# Mutating a minibinder against a DUF1353 domain-containing protein

Target sequence: MERFPDELVLRKLNGSEWEVQARFRYWSARLLWWIEVPAGFTTDLASIPWFGRWYVSVDGDHTKAAVVHDYLYTRASAATFPSLTRREADRVFREALRLRGVGPIKTWIMYAAVRIGGGRMYRDE

Starting binder: QEHFFDDDDDEERRRRLFRRLVRYLLQAEEQGLTEKFEEFEEAVDREDDDDDPDALMQAGINFARRLVERRRQ

Folding the sequences together gives this model.
Amino acid sequence: MERFPDELVLRKLNGSEWEVQARFRYWSARLLWWIEVPAGFTTDLASIPWFGRWYVSVDGDHTKAAVVHDYLYTRASAATFPSLTRREADRVFREALRLRGVGPIKTWIMYAAVRIGGGRMYRDE
Amino acid sequence: QEHFFDDDDDEERRRRLFRRLVRYLLQAEEQGLTEKFEEFEEAVDREDDDDDPDALMQAGINFARRLVERRRQ
């Protein structure tokens, strides 16, 4: 089973925002469920707040994981995952990075960055 | 109130802890961290706490430091 069966197609909006152009799915073994990011979802890829200055680049390897993670932080995703905690959403990010081929050390650096919270509000904040 | 001014100090502390974590992870990679990575994840996940963002970083530092410092003996 392909865990990322769709291509990620993003359109640049204003500033640093991007819009997902077509449904984008990720199968999470941690959740035993599909995370489906809808077309029209906008994100600034804030899951990595040091994005661009930190050498955890914007190549394709981690971008798919970041889009999934940003979506899990929204209230919209609670329709499918009403009990998902921030910690579990962050662990899904870690899972997805490894599936994309990001090495274990780099994955943990990125995971630690989102765990410390970088000014992000989880769902109801 | 004085305790509200801790937000800037807390952020700087977290940045310092994060830099220490990165340094120790890279050093510990040379000392077999990749081969022990499942043990590392389990140990750090056990200490992780949504109400204490430092806990994950401290646990990661502690594990990685033990690998690095065992080589010095």

Nothing here is measured: all structures and effects on binding are a model's predictions.

## F18Y

Does F18Y leave binding unchanged?

Result: No, predicted binding goes up. In the binder's first helix, F18 rests against target I109, A112 and A113. Tyrosine keeps these contacts, reaches target F51 and I116, and hydrogen-bonds to the I109 backbone. Its hydroxyl probably anchors a ring already suited to this nonpolar patch. This variant becomes the incumbent, the base for further mutations.

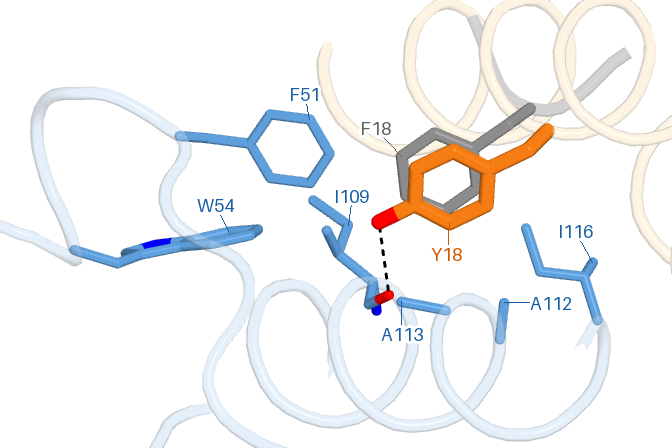
F18Y, with the old side chain gray, the new one orange, and target residues including F51, I109 and A113 blue. Each close-up shows one of several predicted models, with close polar atoms joined by dashes; the text goes by what most predictions agree on, which may be fewer bonds.

## E41K

What's the likely effect of E41K?

Result: A large predicted loss in binding. E41, in the binder's second helix, hydrogen-bonds to target W108. Lysine still touches the ring but cannot accept that bond, and its positive charge probably sits poorly near target R94 and R98. The incumbent stays.

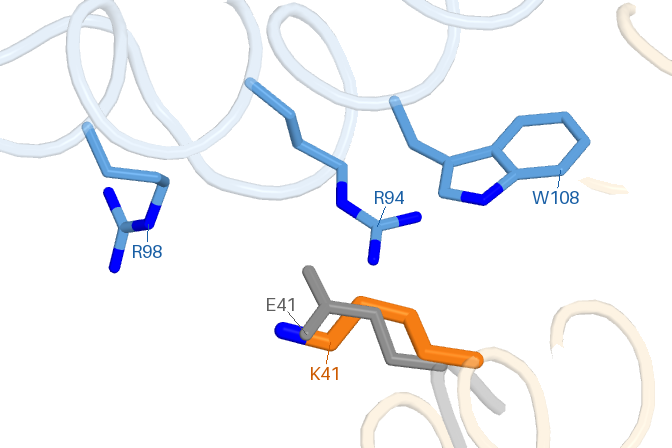
E41K beside target R94, R98 and W108.

## R15L

Gain, loss or no change from R15L?

Result: No real change is predicted. R15, in the binder's first helix, has no steady partner, whereas leucine meets target W50. The added nonpolar contact brings no evident benefit, and the mutation is dropped.

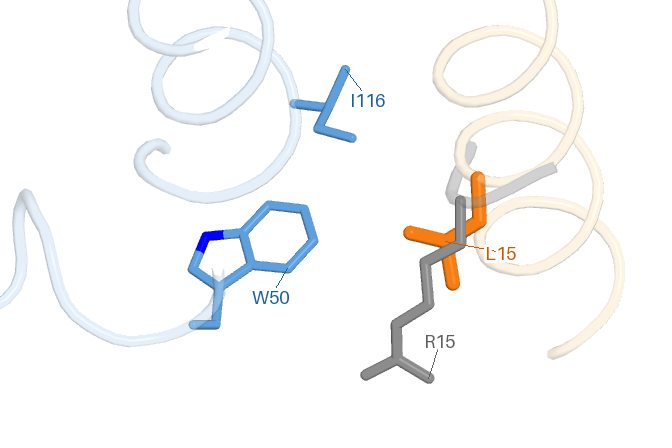
R15L with target W50 and I116.

## T34G + E38Y

Does T34G + E38Y leave binding unchanged?

Result: No, modelled binding improves. In the binder's second helix, glycine gives up most of T34's contact with target I105. E38 has no stable contact, but tyrosine lies against target R98, P104 and W108 and hydrogen-bonds to R98. The ring plausibly supplies the gain, though neither mutation is tested alone. Both join F18Y in the incumbent.

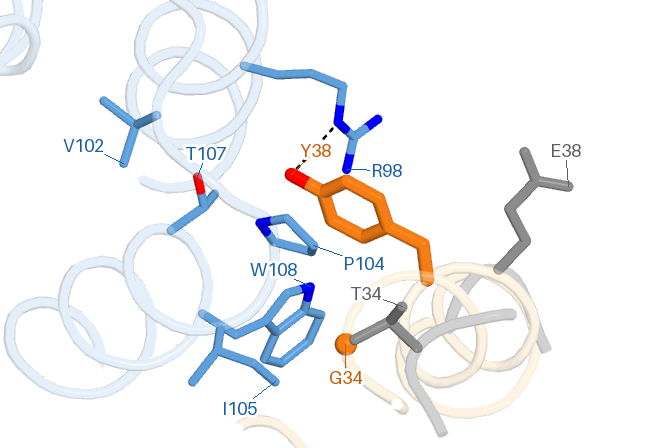
T34G + E38Y with target R98, P104, I105 and W108.

## L26A + L56F

What's the likely effect of L26A + L56F?

Result: A loss in binding is expected. Alanine removes the contact between L26, in the binder's first helix, and target I109. In the third helix, phenylalanine keeps L56's contacts with target W108, Y111 and R115 and adds A112. Either the lost packing or the bulkier ring could be responsible. Neither mutation is kept.

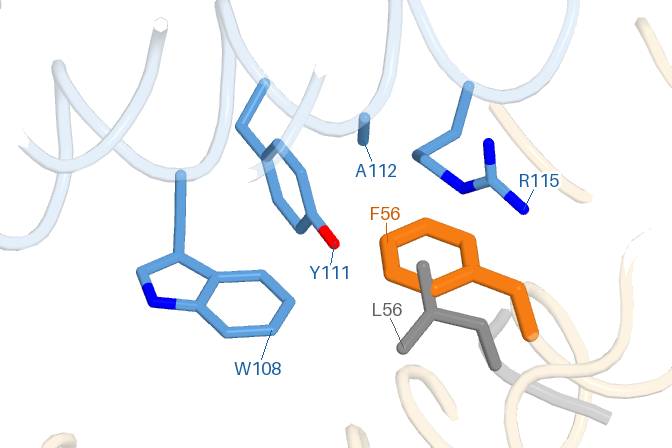
L56F against target W108, Y111, A112 and R115.

## Y18L + L21M

Gain, loss or no change from Y18L + L21M?

Result: A large computed loss. Binder L18 still touches target F51, A113 and I116, but loses I109, A112 and the backbone hydrogen bond. One turn along, L21 only grazes target A112, while methionine packs against it and W108. Losing tyrosine's anchor may outweigh that packing, but the effects are not separated. The incumbent stands.

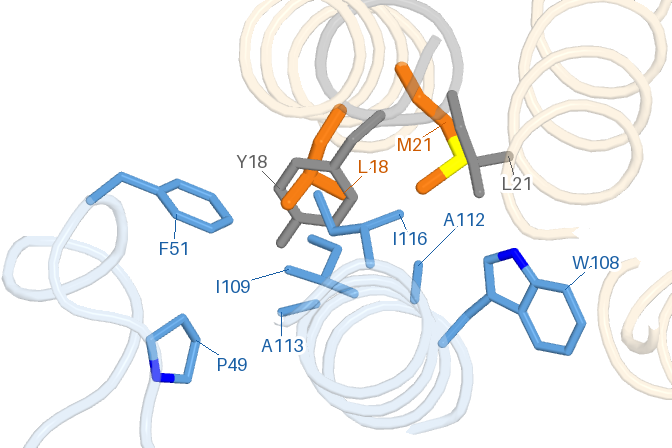
Y18L + L21M among target F51, W108, I109 and A112.

## E41R

Does E41R leave binding unchanged?

Result: No, predicted binding falls sharply. In the incumbent, binder E41 forms salt bridges with target R94 and R98 and a hydrogen bond with W108. Arginine keeps the packing but loses these bonds and puts a positive charge next to R94. As with lysine, repulsion is the probable cause. E41 stays.

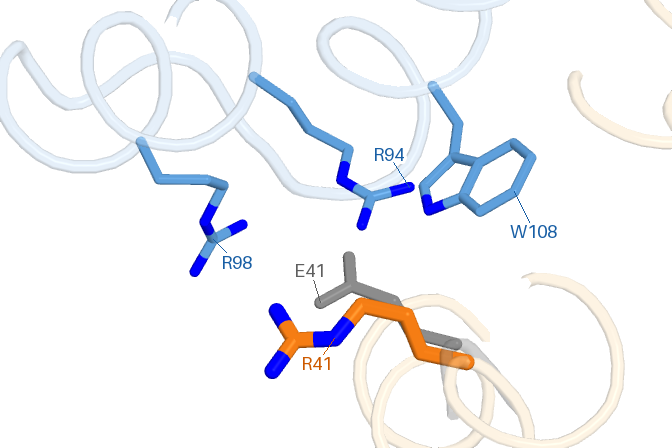
E41R near target R94, R98 and W108.

## L26E

What's the likely effect of L26E?

Result: Weaker predicted binding. Binder position 26 leaves target I109 to touch and hydrogen-bond with target W54. The new polar contact apparently cannot replace leucine's nonpolar packing, a reading that also fits the variant containing L26A. Leucine is retained.

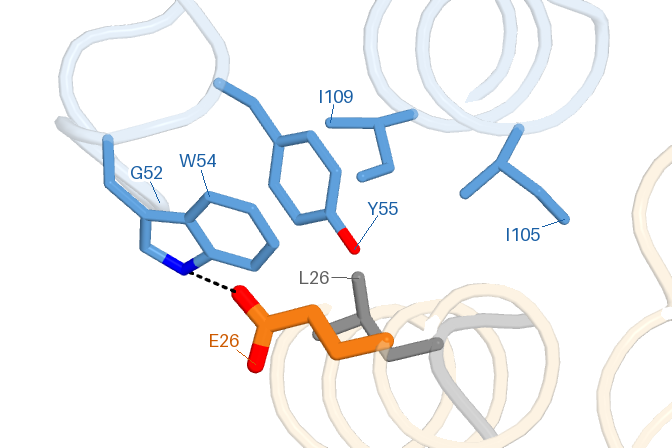
L26E with target W54, Y55 and I109.

## R14D

Gain, loss or no change from R14D?

Result: Essentially no change in modelled binding. R14, in the binder's first helix, leans on target I116, which aspartate only brushes. Neither that contact nor the charge seems to matter much. The incumbent is unchanged.

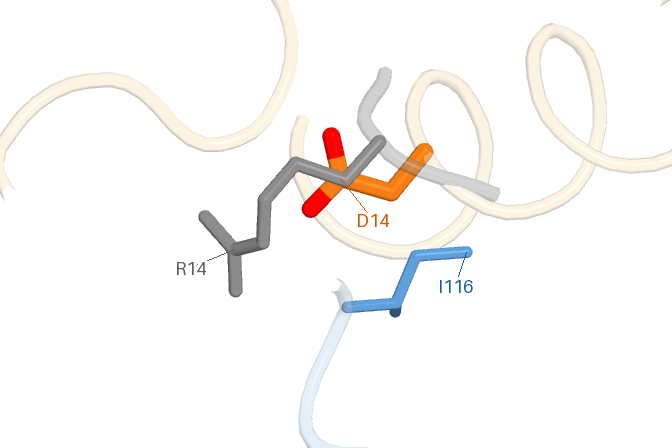
R14D beside target I116.

## E29Y + E41H

Does E29Y + E41H leave binding unchanged?

Result: No, predicted binding drops steeply. E29, in the binder's first helix, touches target I105, while binder E41 pairs with target R94 and R98. The variant cannot be placed reliably on the target, so there are no new contacts to explain the loss or divide the blame. It is discarded.

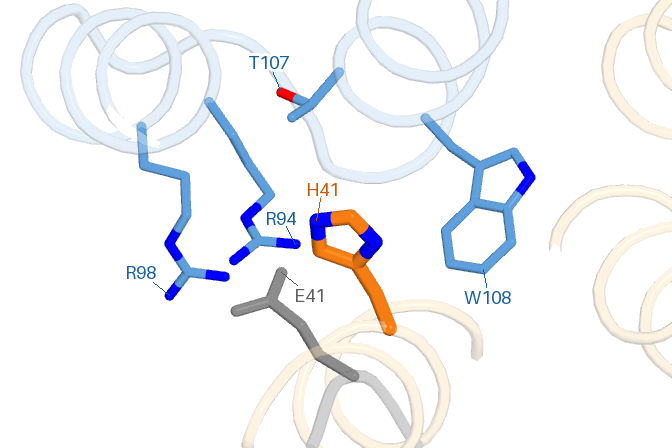
E41H with target R94, R98 and W108.

## L25K + E35D

What's the likely effect of L25K + E35D?

Result: Much weaker binding is expected. L25, in the binder's first helix, nestles against target I105, W108 and I109, and E35, in the second, touches target P104. Burying lysine's charge among nonpolar groups could be costly, but the variant's placement is uncertain and aspartate may contribute. Both mutations are dropped.

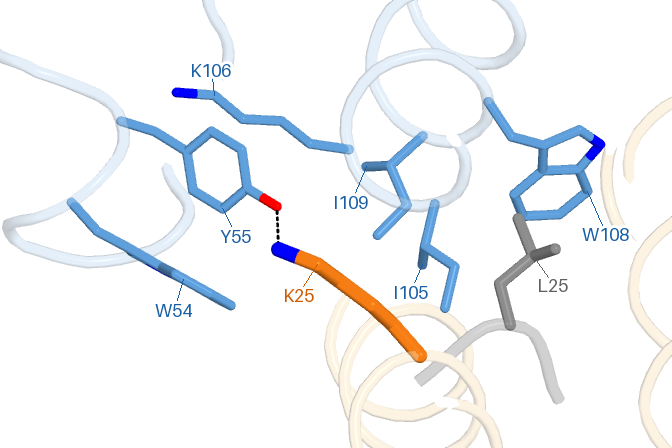
L25K near target I105, W108 and I109.

## L21K + E41P

Gain, loss or no change from L21K + E41P?

Result: A large predicted loss. No dependable bound arrangement emerges, leaving only general chemistry as a guide. Lysine at binder position 21 would bring charge near target A112, while proline would remove binder E41's polar bonds and could distort the second helix. The incumbent holds.

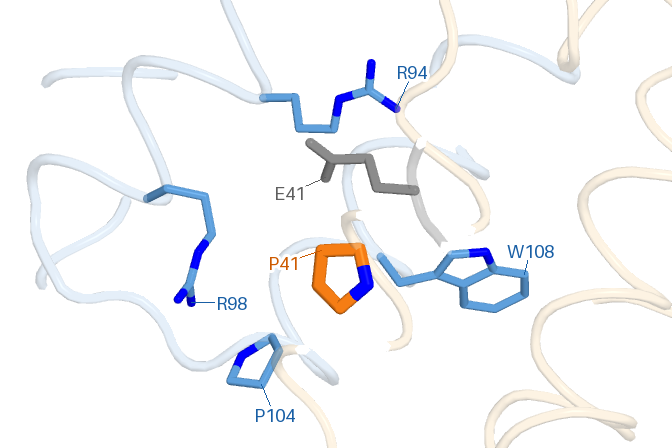
E41P with target R94, R98 and W108.

## E29A

Does E29A leave binding unchanged?

Result: No, computed binding goes down. Alanine touches target I105 as glutamate does, but binder L25 loses contact with target I105 and W108. The effect may therefore be indirect. E29 is kept.

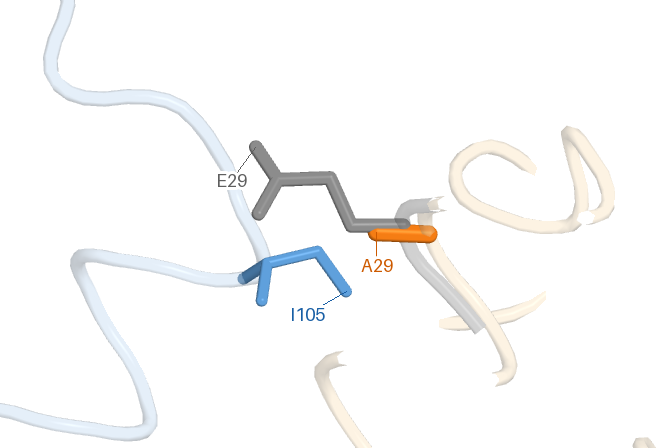
E29A beside target I105.

## E41Q

What's the likely effect of E41Q?

Result: Little or no change is predicted. Glutamine stays against target R94 but gives up the salt bridges and all contact with target W108. Those interactions thus seem dispensable, suggesting that E41K and E41R suffer mainly from adding positive charge. With no gain, the incumbent keeps glutamate.

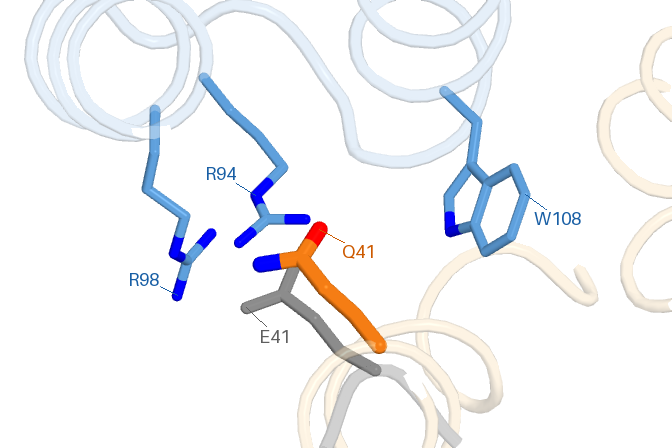
E41Q with target R94, R98 and W108.

## Y18L + D48E

Gain, loss or no change from Y18L + D48E?

Result: A large loss in modelled binding. Leucine lacks the hydroxyl linking binder Y18 to target I109, and glutamate lengthens a binder loop residue that forms salt bridges with target R91 and R115. The new contacts cannot be trusted. Both variants containing Y18L fare badly, which implicates it without isolating it. Neither mutation is adopted.

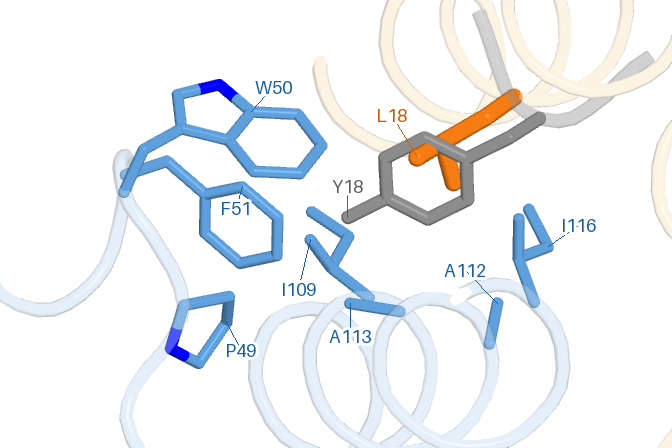
Y18L among target F51, I109, A112 and A113.

## E29L

Does E29L leave binding unchanged?

Result: No, predicted binding weakens. Leucine preserves the contact with target I105, while binder Y38 loses target P104 and binder E41 loses its salt bridge to target R98. Since alanine also does worse, this site may prefer a polar or acidic residue, though the contacts do not show why. The incumbent remains.

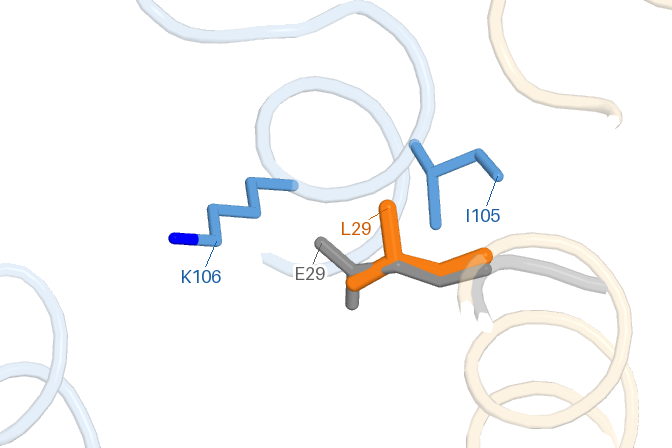
E29L beside target I105 and K106.

## The final design

The best design by prediction carries F18Y + T34G + E38Y: QEHFFDDDDDEERRRRLYRRLVRYLLQAEEQGLGEKFYEFEEAVDREDDDDDPDALMQAGINFARRLVERRRQ

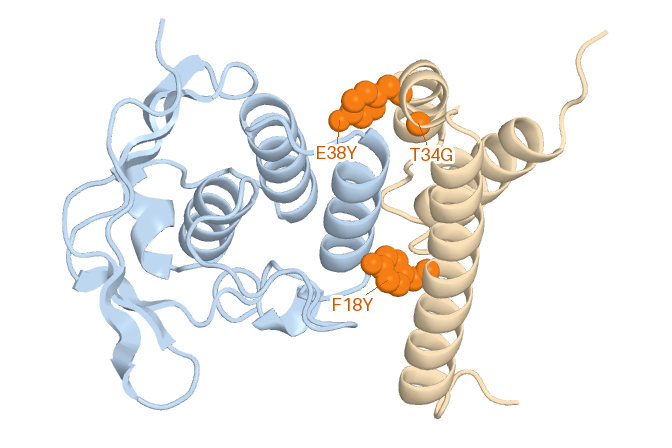
The final complex, with the target pale blue, the binder pale orange, and the side chains changed by F18Y + T34G + E38Y as orange spheres.

## What this target wants from a binder

The predictions favor covering the target's nonpolar helical face, formed by I105, W108, I109, A112 and I116. Binder V22, L25, L26, F37, V44, L56 and M57 supply hydrophobic packing there. Tyrosine suits binder position 18, combining a broad ring with a hydrogen bond to the target backbone. Binder Y38 plays a similar part at target R98, although its benefit is seen only together with G34.

Facing target R87, R91, R94, R98 and R115, the favored design presents acidic E41, D45, D48 and D50. Neutral glutamine serves about as well at binder position 41. Glutamate beats alanine and leucine at position 29, while positions 14 and 15 tolerate the replacements tried.

The predictions argue against positive charge at binder position 41 and glutamate at 26. Less directly, through paired mutations, they disfavor leucine at 18, lysine at 21 or 25, and histidine or proline at 41. An extra contact alone does not ensure better predicted binding.